The target was holo-[acyl-carrier-protein] synthase from Staphylococcus epidermidis.

Target sequence: MIYGIGIDLIEIERIKNLQNQTKFIERILTIEERDKLNQYTHEQRRLEFLAGRFTVKEAFSKALGTGLGKSVSFQDINCYNDALGKPCIDYPGFYTHVSITHTENYAMSQVILEKNE

Starting antibody Fv, numbered sequentially along its heavy (H:) and light (L:) chains: VH: EVQLQQSGPELVKPGASVKMSCKASGYTFTGSTTHWVKQKPGQGLEWIGFILAGADYKKYNEKFKGKATLTSDKSSSTAYMELSSLTSKDSAVYYCARDPPPGGGLKYWGQGTTLTVSS VL: DVLMTQTPLSLPVSLGDQASISCRSSQSLLRKNGNNYLEWYLQKPGQSPKLLIYKATNRLSGVPDRFSGSGSGTDFTLKISRVEAEDLGVYYCFQSLNGRFTFGGGTKLEIK

Predicted structure:
Amino acid sequence: MIYGIGIDLIEIERIKNLQNQTKFIERILTIEERDKLNQYTHEQRRLEFLAGRFTVKEAFSKALGTGLGKSVSFQDINCYNDALGKPCIDYPGFYTHVSITHTENYAMSQVILEKNE
Amino acid sequence: EVQLQQSGPELVKPGASVKMSCKASGYTFTGSTTHWVKQKPGQGLEWIGFILAGADYKKYNEKFKGKATLTSDKSSSTAYMELSSLTSKDSAVYYCARDPPPGGGLKYWGQGTTLTVSS
Amino acid sequence: DVLMTQTPLSLPVSLGDQASISCRSSQSLLRKNGNNYLEWYLQKPGQSPKLLIYKATNRLSGVPDRFSGSGSGTDFTLKISRVEAEDLGVYYCFQSLNGRFTFGGGTKLEIK
């Protein structure tokens, strides 16, 4: 049974134009995600990754229905890739389904939360 | 510091109901699952169910459906378990435990609530 | 329901011995993402259970490196390389796959 669905879209330029991108990264990404970010050297790839992880966490929060902030923070959500490169999120009590896409100018993510059984 | 504080011991008669509590502090209660676990004296652990705080999402072990009812109160950061139609088989220590995001196990446990059902 | 079978039920040891505890599940705990959803807990006398190992092999921060988890699919092992007095108690495996949670029957680690 589907518990919830969420979608989020961001202009990558909004992330590029942040005054303090380092503070944003520390707020949004888990340690594991920051380690992955640091493997990219090209600025556009780094922005795409960062925008993708931002939108997937926003989409996750919408799917959960509790909102970001008091209920679930960015640090509570860790997005990783499986052996086939597919994005995954583990969260207690759910099967999660994640898709992340981007263009040069936009990143978008969709999350579906499925109840077990 | 993360803590789960459970309500005190209960002595009740067969056929009654009891509602025990598990108050969370030192972390975000909403958006995490609270699990309940039974342990009879000298016996092993038995999973009862979980509740996702602040959402209408609960799961029960089939053995405890109709016996246990899980609820939560977001404003007080408290999870509750009610046990109904009590018998001597319900005498046990009941733990609450939290699996915090992003998951990885029941990292935080309450001290347990002892329930004794006696005539 | 997923049945979890632990062996042995009781494991008497001397301090400094190596100990090995087995857990078998009736269904595979391995998901397509490569993770095994199996945990190990220790319950010392008079205490609440304590998480030691998650995802079959990962030690929780603060757990001594003498504890190690191994296995995949349906067969899992917890090893203690040198048993210390603080390690005595009952060990439980626990499956957390797909919201159907099950404890094993427990293994009591005790001084012979």

Nothing was measured in the lab, so every structure and outcome here is a computed prediction.

The first candidate, H:Pro102Leu/L:Arg100Tyr, was predicted to lose a great deal of affinity relative to the starting design, which remained the reference. H:Pro102, in CDR-H3, had only grazed the target's Asp76, Asn78 and Asp90 to Pro92, while L:Arg100, in CDR-L3, had held no stable contact. The variant could not be placed on the target with confidence. Removing a proline may have loosened CDR-H3, but either substitution could have been responsible.

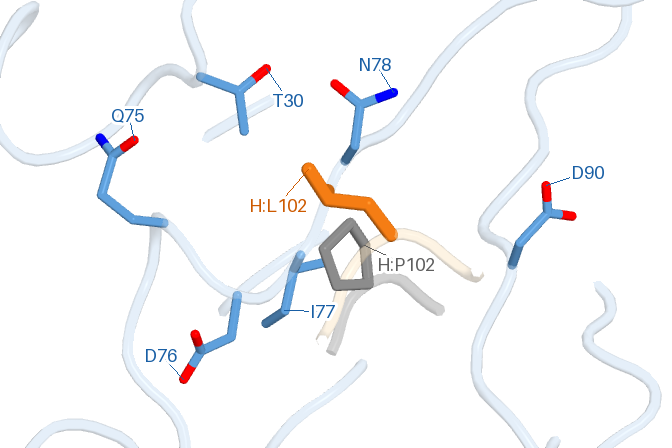
H:Pro102Leu is shown near the target's Asp76, Asn78 and Asp90, with the old side chain gray, the new one orange and target residues blue. Here and below, any dashes link polar atoms that lie close in one sampled model; the text goes by what most predictions agree on, which may be fewer bonds.

L:Asn98Ile roughly matched the reference in the predictions and was not kept. This CDR-L3 asparagine had brushed the target's Asn116, and the isoleucine brushed Tyr95 and Glu117 instead. Although the backbone of L:Leu97 gained a hydrogen bond to target Tyr95, a hydrophobic side chain at this lightly engaged position seemed to offer little.

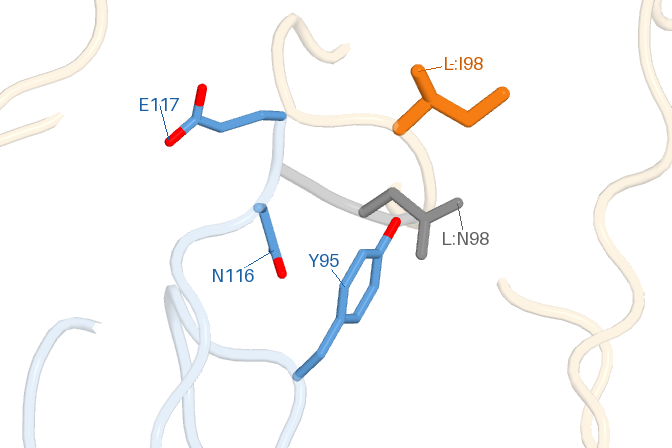
L:Asn98Ile is shown with the target's Tyr95, Asn116 and Glu117.

Applied to the reference, H:Thr33Trp/H:Pro102His yielded a far looser predicted binder. H:Thr33, in CDR-H1, had rested against the target's Pro92, and H:Pro102 had skimmed the surface nearby. No reliable binding arrangement emerged for the variant. Tryptophan may have been too bulky for the threonine's space, though its effect could not be separated from the histidine's.

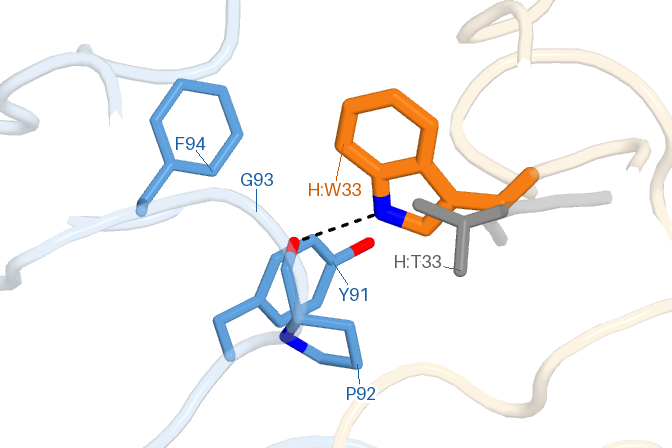
H:Thr33Trp is shown beside the target's Tyr91, Pro92, Gly93 and Phe94.

The computed effect of L:Phe101Tyr was favorable for binding, and this candidate became the reference. Neither ring at this CDR-L3 position made a steady target contact. The gains appeared at H:Pro102, which packed against target Asp90 and formed a backbone-to-backbone hydrogen bond with Tyr91. The added hydroxyl may have influenced how the neighboring loops sat, but the contacts did not show how.

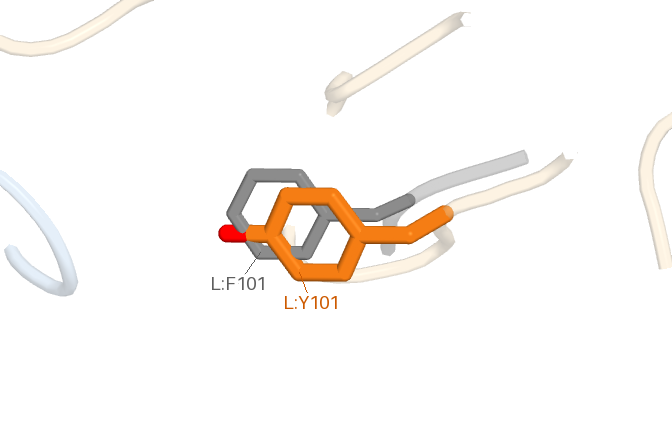
L:Phe101Tyr is shown, with no target residue close enough to be drawn.

The H:Asp99Phe variant was predicted to gain affinity and was carried forward as the reference. Both side chains at this CDR-H3 position lay against the target's Pro92. An aromatic face suits a proline ring, whereas a carboxylate is costly to shield from water, which probably explained the gain. Elsewhere, H:Phe50 gained packing on target Gly93 and L:Asn33 a hydrogen bond to Tyr80. H:Pro102 traded its recent Asp90 and Tyr91 contacts for one with Asn78.

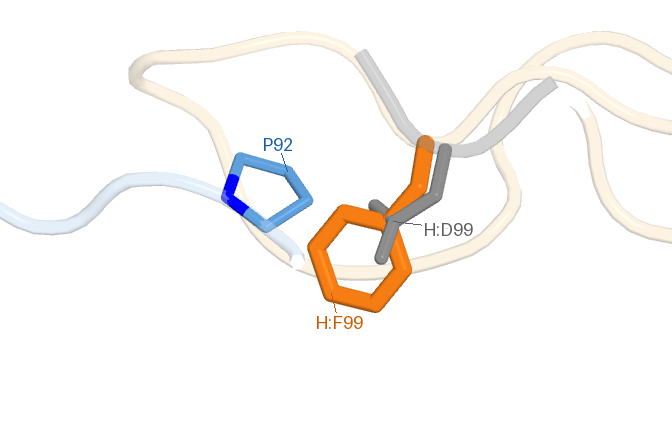
H:Asp99Phe is shown with the target's Pro92.

H:Pro101Val/L:Lys32Asn fell far below the reference in predicted binding. H:Pro101, in CDR-H3, had packed on the target's Asp76 and Tyr91, and valine kept both while adding Ile77. In CDR-L1, the asparagine lost the lysine's faint contact with target Asp82. New contacts also formed from H:Thr28 to target Lys70 and from L:Gly99 to Asn116, so the contacts explained the drop poorly. Lost proline rigidity and lost positive charge were both possible causes.

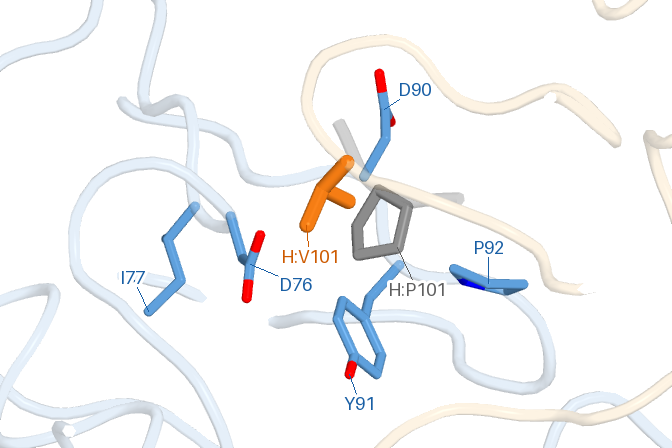
H:Pro101Val is shown among the target's Asp76, Ile77, Tyr91 and Pro92.

H:Ala55Ile gave a looser binder in the model and was set aside. The CDR-H2 alanine had only just reached the target's Tyr3, whereas isoleucine packed on Tyr3, Leu64 and Phe94. H:Leu52 shifted from target Phe94 to Tyr91, and H:Thr30 and H:Gly31 gained hydrogen bonds to the backbone of Ser71. Hydrophobic bulk looked chemically suitable here, but it may have displaced its neighbors, and the added contacts brought no net benefit.

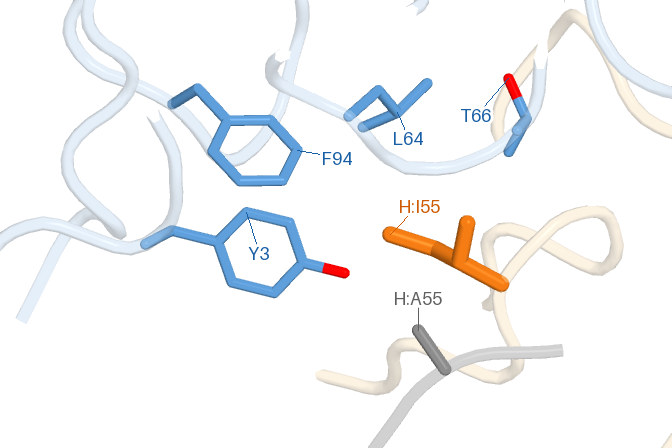
H:Ala55Ile is shown with the target's Tyr3, Leu64 and Phe94.

For H:Pro101Val/H:Gly104Met, the predicted effect on binding was strongly unfavorable. The proline had sat against target Asp76 and Tyr91, the glycine had made no lasting contact, and the variant found no trustworthy position on the target. Proline restricts a backbone and glycine permits unusual turns, so replacing both may have reshaped CDR-H3.

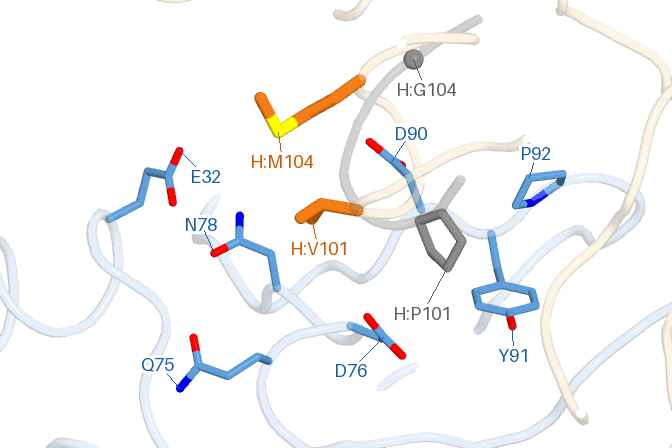
H:Pro101Val/H:Gly104Met is shown near the target's Asp76, Asn78, Tyr91 and Pro92.

The H:Tyr57Leu variant was expected to lose much of its affinity. This CDR-H2 tyrosine had packed on the target's Tyr3, Gly93, Phe94 and Lys115 and hydrogen-bonded to the Gly93 backbone. With leucine, the model could no longer settle on a complex. Leucine has neither the broad ring nor the hydroxyl, and because it was the only substitution, the result suggested that the tyrosine was an anchor.

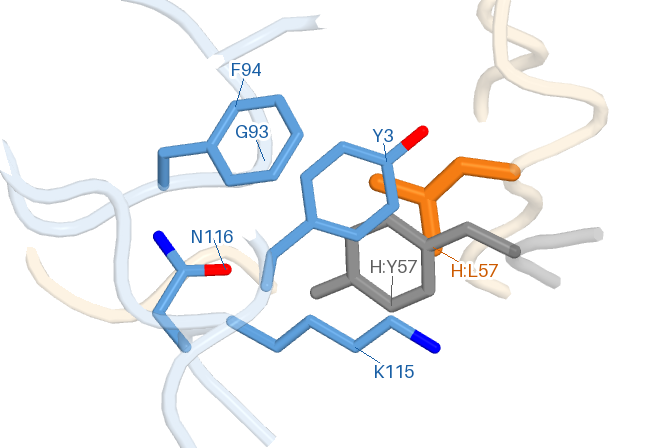
H:Tyr57Leu is shown with the target's Tyr3, Gly93, Phe94 and Lys115.

H:Gly31Ser/H:Pro101Val underperformed the reference by a wide predicted margin. In CDR-H1, serine preserved the glycine's backbone hydrogen bond to target Tyr91, but the valine held neither of the proline's contacts with Asp76 and Tyr91. A new salt bridge from H:Arg98 to target Asp76 and packing of H:Pro102 on target Thr30 did not compensate. Every candidate carrying H:Pro101Val had fared badly, which cast suspicion on it, although it was never tried alone.

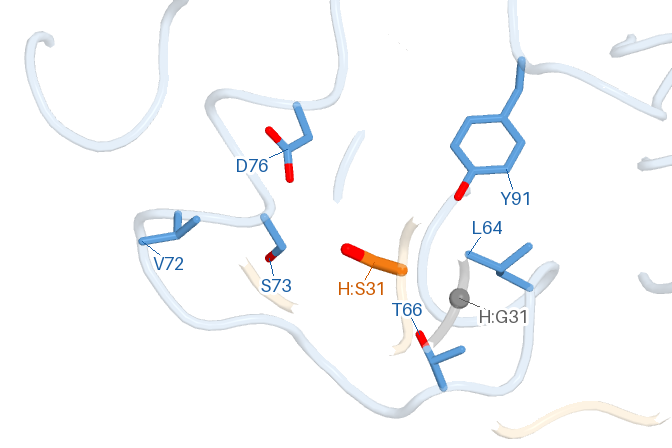
H:Gly31Ser is shown near the target's Val72, Asp76 and Tyr91.

H:Lys59Thr/H:Pro102Lys yielded a tighter predicted binder, which became the reference. In CDR-H2, threonine gave up the lysine's hydrogen bond to the backbone of target Asn116. In CDR-H3, the new lysine packed on Asp76, where proline had touched both Asp76 and Asn78. Meanwhile H:Thr30 gained a hydrogen bond to target Ser71, H:Leu52 packed on Tyr91, and L:Asn98 packed on Asn116. A positive charge plausibly suited the acidic surroundings of H:102 in a way that leucine and largely neutral histidine could not, but all three had come with a second substitution.

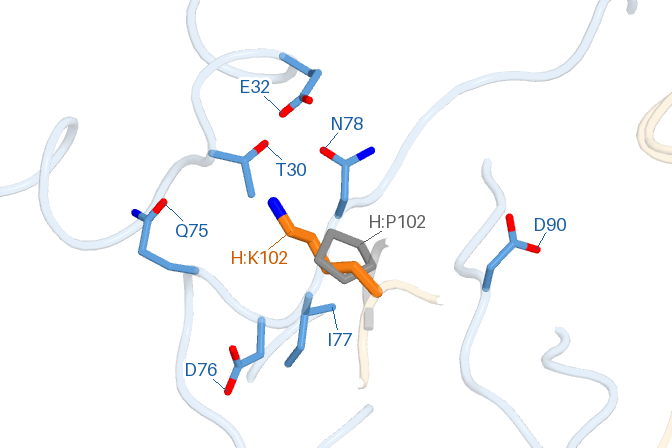
H:Pro102Lys is shown near the target's Glu32, Asp76, Asn78 and Asp90.

The CDR-L1 pair L:Lys32Asn/L:Asn35His was computed to be unfavorable for binding and was dropped. Histidine kept L:Asn35's hydrogen bond to target Tyr80 and added packing against it. The new L:Asn32 grazed Asp82, as the lysine had, and also Tyr95. These contacts did not account for the decline, though removing a positive charge near Asp82 would fit both candidates that contained L:Lys32Asn.

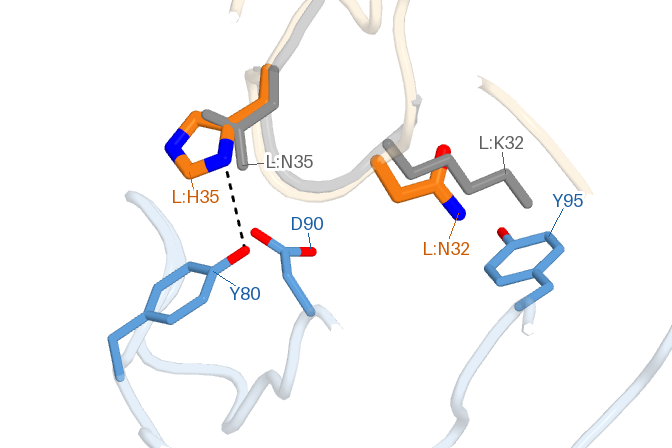
L:Lys32Asn/L:Asn35His is shown with the target's Tyr80, Asp90 and Tyr95.

The H:Gly31Ser/H:Gly54Ser variant was predicted to gain affinity and took over as the reference. H:Ser31 retained the backbone hydrogen bond to target Tyr91, packed on Val72 and Asp76, and added hydrogen bonds to Asp76 and the Ser71 backbone. In CDR-H2, H:Ser54 packed on Ser71, which glycine had hardly reached. H:Thr30 moved its hydrogen bond to the Ser71 backbone, H:Ala55 met Leu64, and the L:Asn98 backbone bonded to Asn116. Small polar side chains appeared to fit this patch, although neither serine could be credited alone. The result also suggested that the earlier loss with H:Gly31Ser owed more to the accompanying valine.

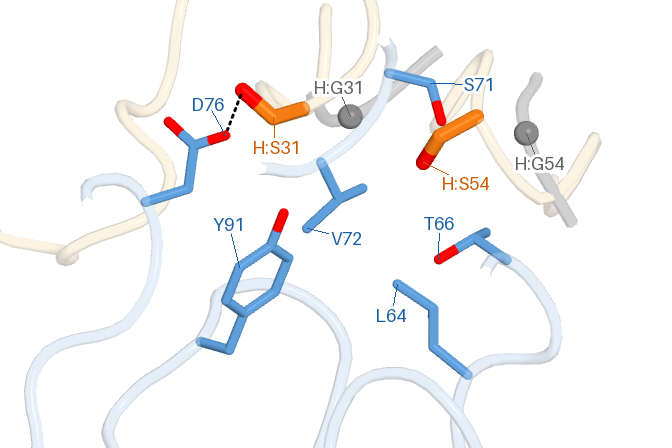
H:Gly31Ser/H:Gly54Ser is shown with the target's Ser71, Val72, Asp76 and Tyr91.

H:Leu52Ile underperformed the reference in the predictions and was not kept. The CDR-H2 isoleucine maintained leucine's packing on target Tyr91 and added Phe94. However, H:Ser54 lost Ser71, and H:Tyr57 lost both its packing and its hydrogen bond at Gly93. Moving the side-chain branch closer to the backbone probably nudged the loop and disturbed its anchoring tyrosine.

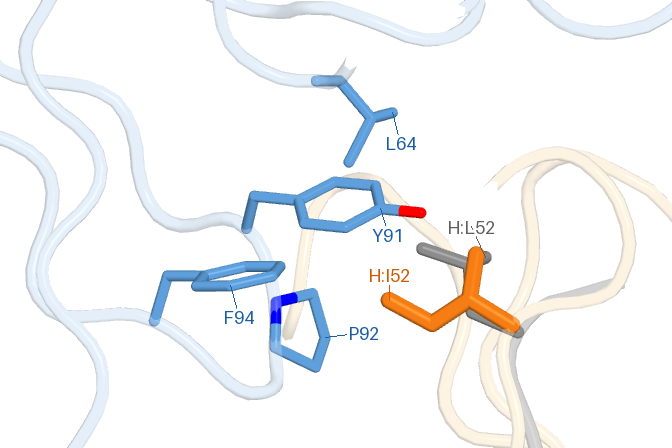
H:Leu52Ile is shown with the target's Leu64, Tyr91, Pro92 and Phe94.

The best design overall therefore carried H:Gly31Ser/H:Gly54Ser/H:Lys59Thr/H:Asp99Phe/H:Pro102Lys/L:Phe101Tyr. It was predicted to bind far better than the start, with a confidently modelled interface. In that complex, H:Lys102 formed a salt bridge with target Glu32 and L:Tyr101 hydrogen-bonded to the Gly93 backbone, contacts not seen when those substitutions were introduced.

Final sequence: VH: EVQLQQSGPELVKPGASVKMSCKASGYTFTSSTTHWVKQKPGQGLEWIGFILASADYKTYNEKFKGKATLTSDKSSSTAYMELSSLTSKDSAVYYCARFPPKGGGLKYWGQGTTLTVSS VL: DVLMTQTPLSLPVSLGDQASISCRSSQSLLRKNGNNYLEWYLQKPGQSPKLLIYKATNRLSGVPDRFSGSGSGTDFTLKISRVEAEDLGVYYCFQSLNGRYTFGGGTKLEIK

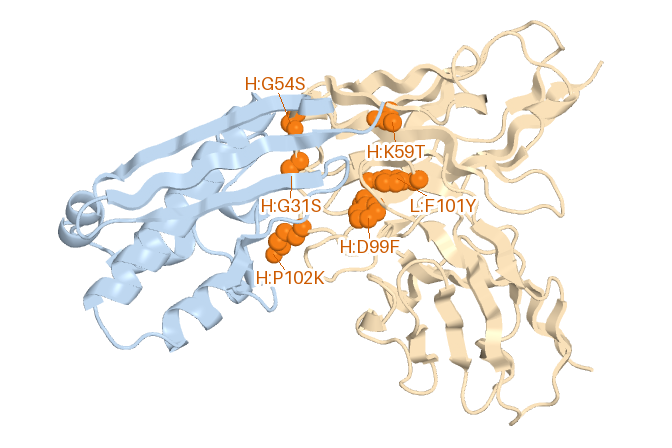
The whole final complex is shown with the target pale blue, the binder pale orange and the side chains that differ from the start as orange spheres.

Taken together, the predictions favored a binder built around the target's Tyr91 to Phe94 loop. That meant tyrosine at H:57 against Gly93 and Phe94, phenylalanine at H:99 and a compact threonine at H:33 against Pro92, leucine at H:52 and proline at H:101 against Tyr91, and tyrosine at L:101. Around this core, they favored small polar residues at H:30, H:31 and H:54 facing Ser71 and Asp76, and lysine at H:102 near Glu32 and Asp76. The light chain supplied further polar partners, with L:Tyr37 and L:Lys55 meeting Asp90 and L:Asn35 meeting Tyr80.

The predictions disfavored swapping H:Tyr57 for leucine and placing isoleucine at H:52 or H:55. On weaker evidence from paired substitutions, they also disfavored replacing H:Pro101 or L:Lys32 and enlarging H:33 or H:104. Extra contacts at a substituted residue were a poor guide on their own, and preserving the fit of its neighbors appeared to matter more.